# Antibody mutants against a TIGR02453 family protein

The target is a TIGR02453 family protein from Agrococcus: MPFDGFSPESFAFYADLEAHNERPWWLEHKHRYDEHVRAPFEALAEELEPVASAVKVYRPYRDVRFAHDKTPYKTRQGLFAQRAPGIGWFLNLDATGVSMGGGFFGDASFTKAYRAAVEAVAAGTELEGIVRELEAAGYELGGERVKTAPRGVDPAHPRIELLRYRFLTARRHLTPEQAGGPELLDALFDTVDDLQPLVQWAVENVAPKR

The starting antibody Fv, with VH and VL each numbered sequentially: VH: QVQLQESGPGLVKPSETLSLTCTVSGFPVNSASWHWVRQAPGKGLEWLGVINPFLITNYNTPFTSRLTISVDTSKNQFSLKLSSVTAADTAVYYCARQKRMALAHWGQGTLVTVSS VL: EIVLTQSPDFQSVTPKEKVTITCRASQSVGRQLHWYQQKPDQSPKLLIKHGVLLVSGIPSRFSGSGSGTDFTLTINSLEAEDAATYYCQQTMKFPQTFGQGTKLEIK

A model of the two together, with the target as the first chain:
């Protein structure tokens, strides 16, 4: 099925879910999820096949076994277009709109490789340039950060703010009005192009070598 | 702003290797996907292949054994080598930049004639 | 391999006429289909992305429609400068492919 953008119903579903995050409500309203969220995401995943080695549309269920918040459903839908394990591009939809971007996330070995690369002059300076360009283009950095200097890192390091990240992403946000129609597909491929330097940097510096 | 220029010999002898270079101005060659497309005289466009920023290539099926596309970041160029050419390889060769999945920027094309 | 079949191969048209060119894919390409214009002795120029999106700087008389297997390029009120060969291209699956082309001439 072709991707035609997200309807106002896609965002309305998540606005309602935020107020009614419980199984009886979900079962009554699952047809809205299937039609206005899951189907468009599956269509979008098909369009991304030429870009990535795999595209995953995430499940809507939360794993609440160890969570304080016991609500059973995620309040957003996401997909990940993989260039390498844990490295690639993403798109998420919630009640506020669509967020799209790229970067990497992974386990402690990814974080160790990332920080070693950021500490190094050549790779670290390259990343600074990539980040500067992404921020100038309106992307916001994301990723899990420690509050202070990571263990074993000089707190006065010139790139200390990047070193605080455990993983690094960059993303931008579109309102529901901006996400309506086939223009969203074009914006997504623009984001794929814009994030290419960060994804490439991660493949070269963070991915396990073979 | 982005400009592409094909260069290379206009005449290549049969059985030899056709070698073309695309010089890229106004954009880093290692930050996009780059295509080669050819057009035999009086014929349509034929996609040859692409190289992406990860240096992964995809070639059109008839060319998988003869075609090599590569990048030289120091010269901001990408190149095509087509081995064992015949008269059927006579064409105008275009280089092109992929943007948002489409071929947004094209070189002017260079005619390569394969003749004894 | 995905074959793109354009129709017609050739059309002689009068200025101000509405012209429709079709491209049919042998299997679904979603919206990964793009249209190009090539004037004599020139490089191709991108007109339409993703079946429907007009490229910045292209005149609004050009439009695209369709998805999946059936796509249409429309020139609403043809101008003399639109005499050219038009190609569709799919980018859904490797190898990427072009249609055979549609040549428009002005009467």
């Amino acid at each position: 099925m072709p991707f035609d953008g997200f309807s106002p119903e896609s965002f309305a579903f998540y606005a309602d879910l935020e107020a009614h995050n419980e199984r009886p409500w979900w079962l009554e309203h699952k047809h809205r999820y299937d039609e206005h969220v899951r189907a468009p995401f599956e269509a979008l995943a098909e369009e991304l096949e030429p870009v990535a080695s795999a595209v995953k549309v995430y499940r809507p269920y939360r794993d609440v076994r160890f969570a304080h918040d016991k609500t059973p459903y995620k309040t957003r839908q996401g997909l990940f277009a993989q260039r390498a394990p844990g490295i690639g591009w993403f798109l998420n939809l919630d009640a506020t709109g669509v967020s799209m971007g790229g970067g990497f996330f992974g386990d402690a070995s990814f974080t160790k490789a990332y920080r070693a690369a950021v500490e190094a002059v050549a790779a670290g300076t390259e990343l600074e340039g990539i980040v500067r360009e992404l921020e100038a283009a309106g992307y916001e950095l994301g990723g899990e950060r420690v509050k202070t200097a990571p263990r074993g890192v000089d707190p006065a390091h010139p790139r200390i703010e990047l070193l605080r990240y455990r993983f690094l992403t960059a993303r931008r946000h579109l309102t529901p009005e901006q996400a309506g129609g086939p223009e969203l597909l074009d914006a997504l491929f623009d984001t794929v192009d814009d994030l290419q330097p960060l994804v490439q940097w991660a493949v070269e510096n963070v991915a396990p070598k073979r | 702003q982005v400009q592409l220029q094909e260069s290379g010999p206009g005449l290549v002898k049969p059985s030899e290797t056709l070698s073309l270079t695309c010089t890229v101005s106004g954009f880093p060659v290692n930050s996009a996907s780059w295509h080669w497309v050819r057009q035999a005289p009086g014929k349509g466009l034929e996609w040859l292949g692409v190289i992406n920023p990860f240096l992964i290539t995809n070639y059109n099926t008839p060319f998988t054994s003869r075609l090599t596309i590569s990048v030289d970041t120091s010269k901001n160029q990408f190149s095509l080598k087509l081995s064992s050419v015949t008269a059927a390889d006579t064409a105008v060769y275009y280089c092109a930049r992929q943007k948002r999945m489409a071929l947004a920027h094209w070189g002017q094309g260079t005619l390569v004639t394969v003749s004894s | 391999e995905i074959v793109l079949t354009q129709s017609p191969d050739f059309q002689s048209v009068t200025p101000k006429e509405k012209v429709t060119i079709t491209c049919r894919a042998s299997q679904s390409v979603g919206r990964q289909l793009h249209w190009y214009q090539q004037k004599p002795d020139q490089s191709p120029k991108l007109l339409i992305k993703h079946g429907v999106l007009l490229v910045s700087g292209i005149p609004s008389r050009f439009s695209g429609s369709g998805s999946g297997t059936d796509f249409t390029l429309t020139i609403n009120s043809l101008e003399a400068e639109d005499a050219a060969t038009y190609y569709c291209q799919q980018t859904m699956k490797f190898p990427q492919t072009f249609g055979q082309g549609t040549k428009l001439e002005i009467k």

All structures and binding changes here are computed by a predictive model, and none is measured.

## The light-chain loops and neighbouring heavy-chain sites

With the starting design as the reference, what does VL p.His50Tyr do in CDR-L2?

The mutant is a better predicted binder and becomes the reference. The histidine lies against target Leu185, Asp186 and Phe189, and the tyrosine keeps the last two. Elsewhere, VH Met101 reaches target Val51, VL Arg31 meets target Pro182, and VL Gln32 hydrogen-bonds to the backbone of target Glu47. The larger ring may help the surrounding loops settle.

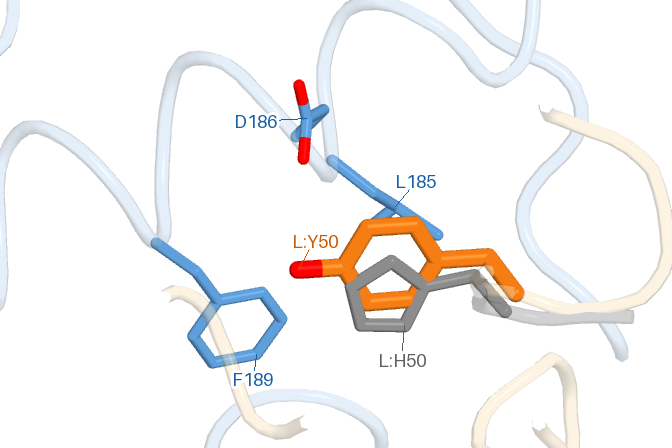
VL p.His50Tyr, with the old side chain in gray, the new one in orange, and target Leu185, Asp186 and Phe189 in blue. The close-ups each come from a single predicted structure, whose polar contacts are dashed; the text follows the consensus of the predictions, so the two can differ.

What follows from combining VH p.Pro53Phe with VL p.Leu53Arg?

The pair is predicted to weaken binding greatly and is dropped. The antibody adopts a different pose: VH residue 53 moves from target Gln196 to Ala187 and Asp190, while VL residue 53 leaves target Glu183 and Asp186 for Pro50 and a salt bridge with Glu49. Either mutation could be responsible, and the new salt bridge evidently does not make up for the original arrangement.

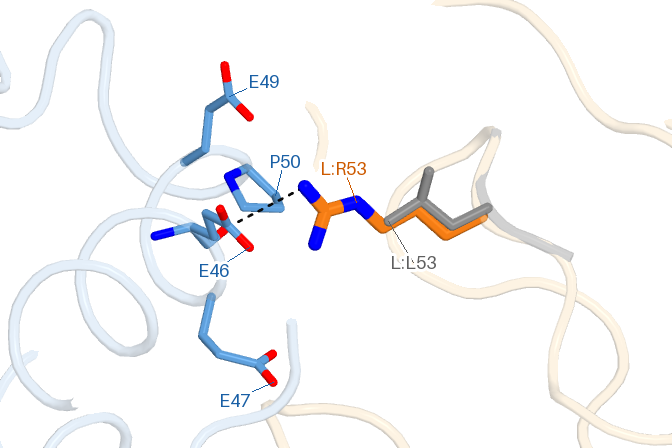
VL p.Leu53Arg near target Glu46, Glu47, Glu49 and Pro50, with the old binder superimposed on the new pose.

How does VH p.Ser31Arg fare together with VL p.Gly30Ala?

This mutant comes out ahead in the prediction, and both mutations are kept. VH Ser31 has no consistent partner, whereas the arginine forms a salt bridge with target Glu133 and rests against Pro197. VL Gly30 only grazes target Glu47, while alanine's methyl group meets Glu46. VL Lys93 loses a salt bridge to target Glu49, but the additions seem to outweigh that loss. Their separate shares are unknown.

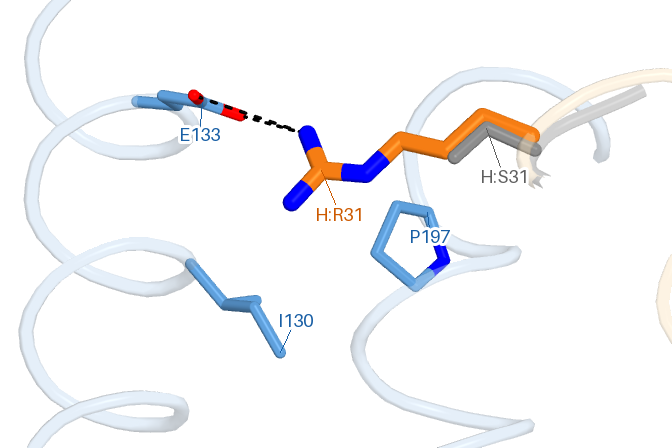
VH p.Ser31Arg beside target Ile130, Glu133 and Pro197.

What happens with VL p.Arg31Tyr alone?

The mutant is expected to be a far weaker binder, so the reference stands. VL Arg31 ties together several parts of the target, forming a salt bridge with Asp4, hydrogen-bonding to the Phe3 backbone, touching Leu185 and bonding to Glu47 through its own backbone. The tyrosine mutant cannot be placed reliably, so its contacts are unknown. A neutral ring is probably a poor substitute for a long, positive side chain among these acids.

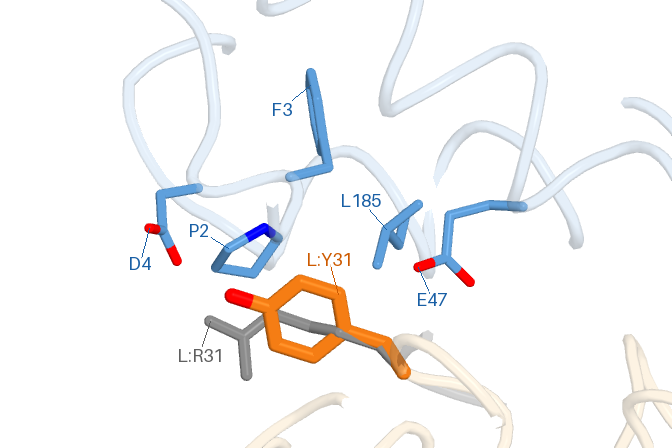
VL p.Arg31Tyr superimposed on the earlier design's pose, with target Pro2, Phe3, Asp4, Glu47 and Leu185.

Where does VH p.Arg31Leu plus VL p.Ala30His leave the design?

Predicted binding is about the same, and neither mutation is kept. VH Leu31 retains the contact with target Pro197 but cannot form the Glu133 salt bridge. VL His30 adds a hydrogen bond to target Glu46, while VH Pro53 loses its backbone bond to target Gln200. The salt bridge may be dispensable, or the histidine may compensate for it.

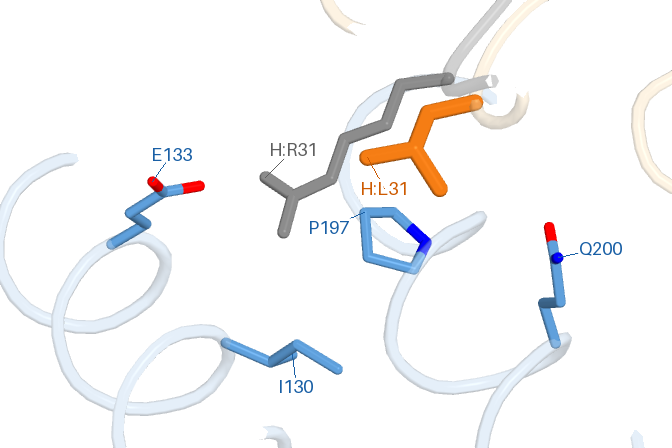
VH p.Arg31Leu with target Ile130, Glu133, Pro197 and Gln200.

## CDR-H3 and CDR-H2

What is the effect of VH p.Arg100Asp with VL p.Ala30Gly?

The mutant comes out level in the prediction, leaving the reference in place. VH Arg100 forms salt bridges with target Asp186 and Asp190, while aspartate puts a negative charge near both and near Asp193. It nevertheless keeps the contact with target Phe189 and the backbone bond to Asp193. Neighbouring VH Lys99 now pairs with target Asp190, which may cushion the charge reversal. VL Gly30 gives up the contact with target Glu46.

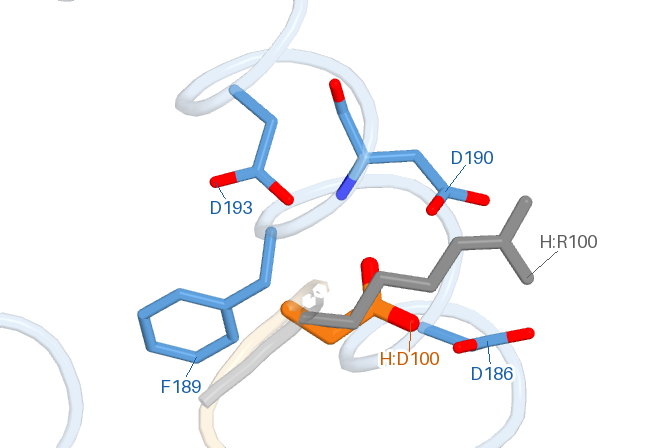
VH p.Arg100Asp among target Asp186, Phe189, Asp190 and Asp193.

How do VH p.Asn30Ser and VH p.Ile56Glu act together?

They are predicted to strengthen binding, and both enter the reference. VH Ile56 only brushes target Arg83, but glutamate forms a salt bridge with this positive residue on a largely acidic surface. VH residue 30 goes from no stable contact to a faint one with target Gln200. The salt bridge is a plausible explanation, although neither mutation is tested alone.

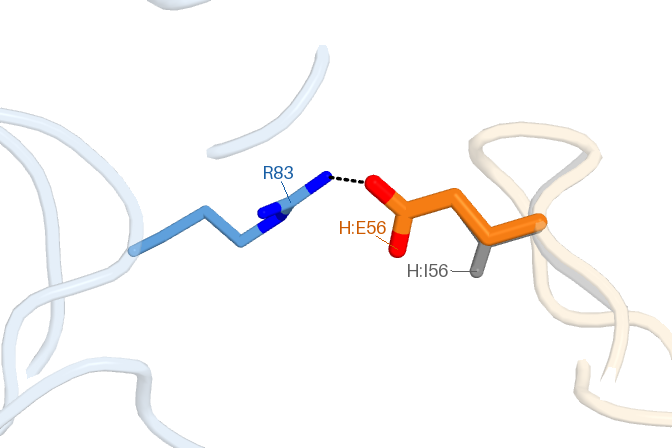
VH p.Ile56Glu facing target Arg83.

## CDR-L1 and CDR-L2 along the acidic helices

What comes of VL p.Ala30Ser with VL p.Thr91Asn?

The result is a comparable predicted binder and is not carried forward. VL Ser30 stays against target Glu46 and adds a hydrogen bond to it. VL residue 91 hardly reaches target Pro50 in either form, and VL Leu53 loses touch with target Pro182. A new hydrogen bond may bring little if it merely replaces one to water.

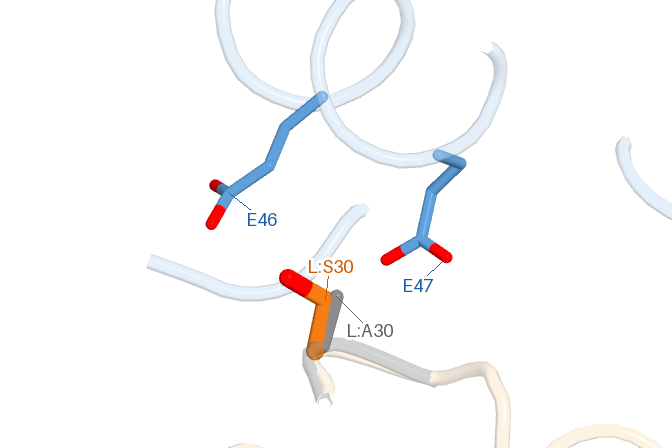
VL p.Ala30Ser next to target Glu46 and Glu47.

How does a mutant carrying VH p.Arg31Ser and VL p.Tyr50Pro compare?

It is a poorer predicted binder and is set aside. VH Ser31 loses the arginine's contacts with target Glu133 and Pro197. In the current reference, VL Tyr50 covers target Leu185, Asp186 and Phe189 and hydrogen-bonds to Asp186, whereas proline only skims the first two. Both sites lose contacts, so the cost cannot be assigned to just one.

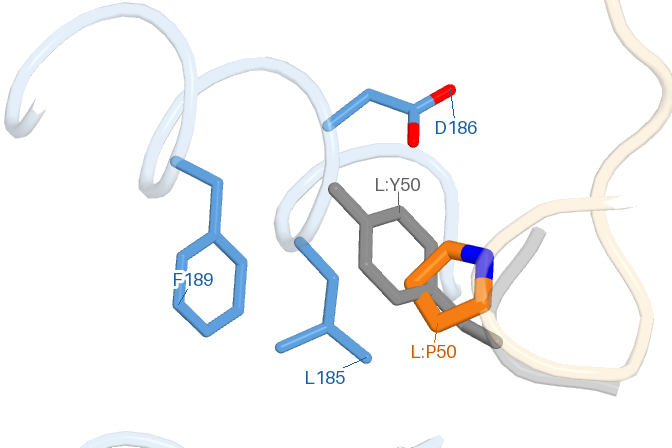
VL p.Tyr50Pro with target Leu185, Asp186 and Phe189.

What if VL p.Ala30Lys and VL p.Arg31Ile shift the positive charge by one position?

The mutant falls far behind in the prediction and is discarded. VL Lys30 gains a salt bridge with target Glu46. VL Ile31 keeps the contacts with target Glu47 but loses Phe3, Asp4 and Leu185, and CDR-L2 loses contacts with target Pro182 and Asp186. Taken with VL p.Arg31Tyr, this suggests that the arginine's particular reach matters and that a nearby charge cannot replace it.

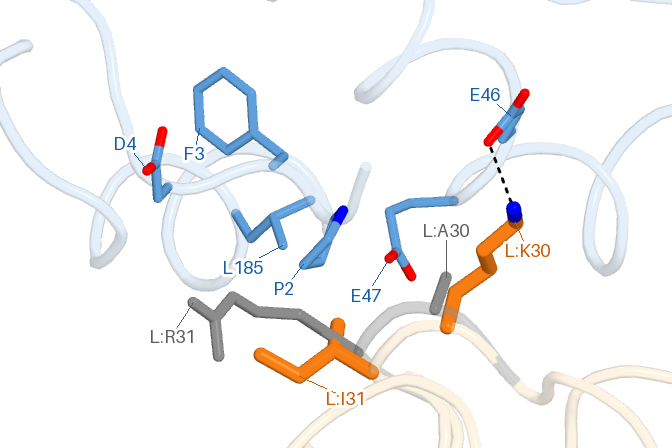
VL p.Arg31Ile and VL p.Ala30Lys with target Pro2, Phe3, Asp4, Glu46, Glu47 and Leu185.

What does VL p.Ala30Val do by itself?

It leaves predicted binding essentially unchanged, and alanine stays. Valine touches target Glu47 as well as Glu46, while VL Met92 loses its contact with target Glu46. There appears to be room for a branched side chain but no net reward for it.

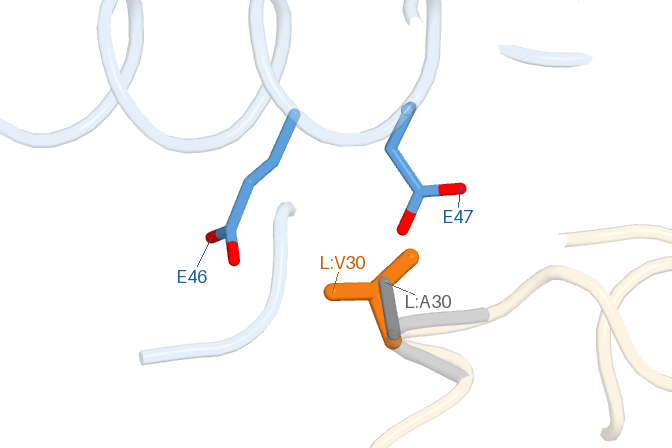
VL p.Ala30Val beside target Glu46 and Glu47.

## Around target Arg83 and Asp186

How does the interface respond to VH p.Phe54Tyr?

The mutant is expected to bind about as well as the reference, which is retained. Phenylalanine sits against target Arg83, Gln200 and Val203, and tyrosine keeps the first two. The shared ring probably does the useful work, with no evident partner for the hydroxyl.

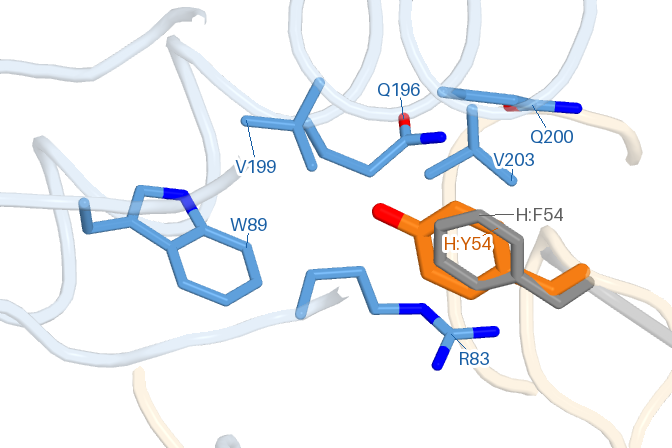
VH p.Phe54Tyr with target Arg83, Trp89, Gln196, Val199, Gln200 and Val203.

And what of VH p.Phe54Trp combined with VL p.Ala30Val?

The prediction is again about even, and neither is adopted. Tryptophan remains against target Arg83 but exchanges Gln200 and Val203 for Trp89 and Gln196. VL Val30 makes the same contacts as it does alone, where it is neutral, so VH position 54 seems to accept aromatic rings of different sizes.

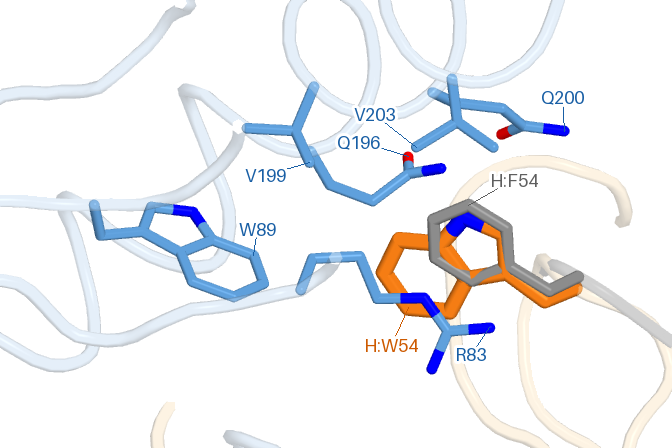
VH p.Phe54Trp with target Arg83, Trp89, Gln196, Val199, Gln200 and Val203.

What results from VH p.Glu56Tyr together with VL p.Tyr50Phe?

These mutations are predicted to weaken binding and are not kept. VH Tyr56 has only a glancing contact with target Arg83 in place of the salt bridge. VL Phe50 still meets target Leu185 and Phe189 but, lacking the hydroxyl, loses the hydrogen bond and contact with Asp186. Each mutation removes a polar interaction with a charged target residue, and either or both could explain the decline.

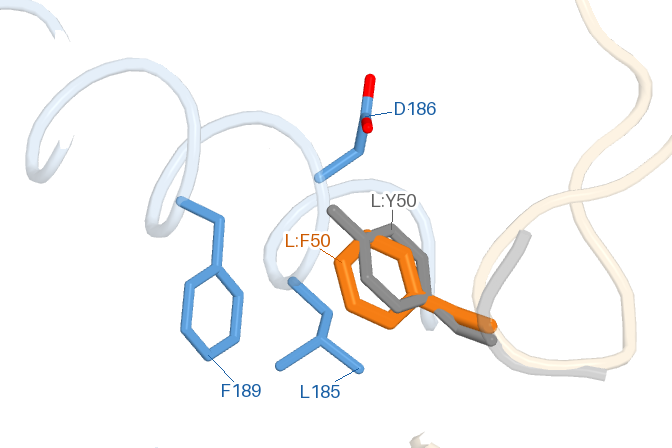
VL p.Tyr50Phe near target Leu185, Asp186 and Phe189.

How does VH p.Phe54Ile fare alongside VH p.Arg100Tyr?

The mutant comes out behind in the prediction, so the reference holds. VH Ile54 keeps target Arg83 and Gln200 but loses Val203. VH Tyr100 still touches target Asp190 and keeps the backbone bond to Asp193, yet loses the salt bridges and Phe189. VL Tyr50 also loses its bond to target Asp186. Since the mutant with VH Asp100 holds level, lost charge alone is an unlikely explanation, and poorer packing at either site may contribute.

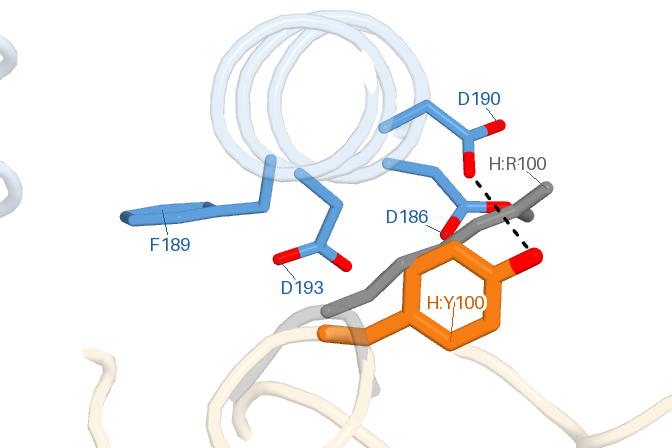
VH p.Arg100Tyr among target Asp186, Phe189, Asp190 and Asp193.

What does VH p.Arg100Lys change?

It gives a similar predicted binder, and arginine is retained. Lysine still lies along target Asp186, Phe189 and Asp190, keeping the Asp186 salt bridge and the backbone bond to Asp193. The salt bridge to target Asp190 disappears, apparently at little cost.

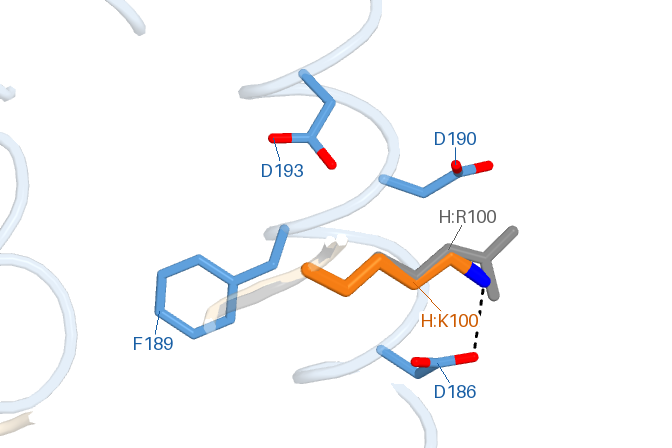
VH p.Arg100Lys among target Asp186, Phe189, Asp190 and Asp193.

## The whole interface

The best design in the series carries VH p.Asn30Ser, p.Ser31Arg and p.Ile56Glu with VL p.Gly30Ala and p.His50Tyr. It is expected to be a far stronger binder than the start, and its interface is modelled with confidence.

Its sequence is: VH: QVQLQESGPGLVKPSETLSLTCTVSGFPVSRASWHWVRQAPGKGLEWLGVINPFLETNYNTPFTSRLTISVDTSKNQFSLKLSSVTAADTAVYYCARQKRMALAHWGQGTLVTVSS VL: EIVLTQSPDFQSVTPKEKVTITCRASQSVARQLHWYQQKPDQSPKLLIKYGVLLVSGIPSRFSGSGSGTDFTLTINSLEAEDAATYYCQQTMKFPQTFGQGTKLEIK

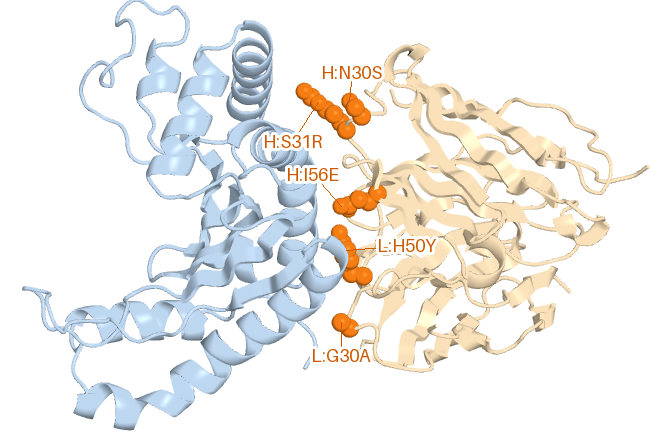
The final complex, with the target in pale blue, the binder in pale orange and side chains that differ from the start as orange spheres.

On the light chain, the predictions most clearly favor arginine at VL 31, reaching target Phe3 and Asp4, and tyrosine at VL 50, against target Asp186 and Phe189. VL 30 is permissive, with alanine, valine, serine and histidine all appearing in comparable designs.

On the heavy chain, they favor glutamate at VH 56 opposite target Arg83, and arginine or perhaps leucine at VH 31 against target Pro197, although this evidence comes from paired mutations. VH 54 accepts phenylalanine, tyrosine or tryptophan. Arginine or lysine suits VH 100, where the tolerated residues all keep contact with target Phe189.

The predictions argue most strongly against replacing VL Arg31 and against combining phenylalanine at VH 53 with arginine at VL 53. They also disfavor the pairs that remove VL Tyr50, and isoleucine at VH 54 together with tyrosine at VH 100.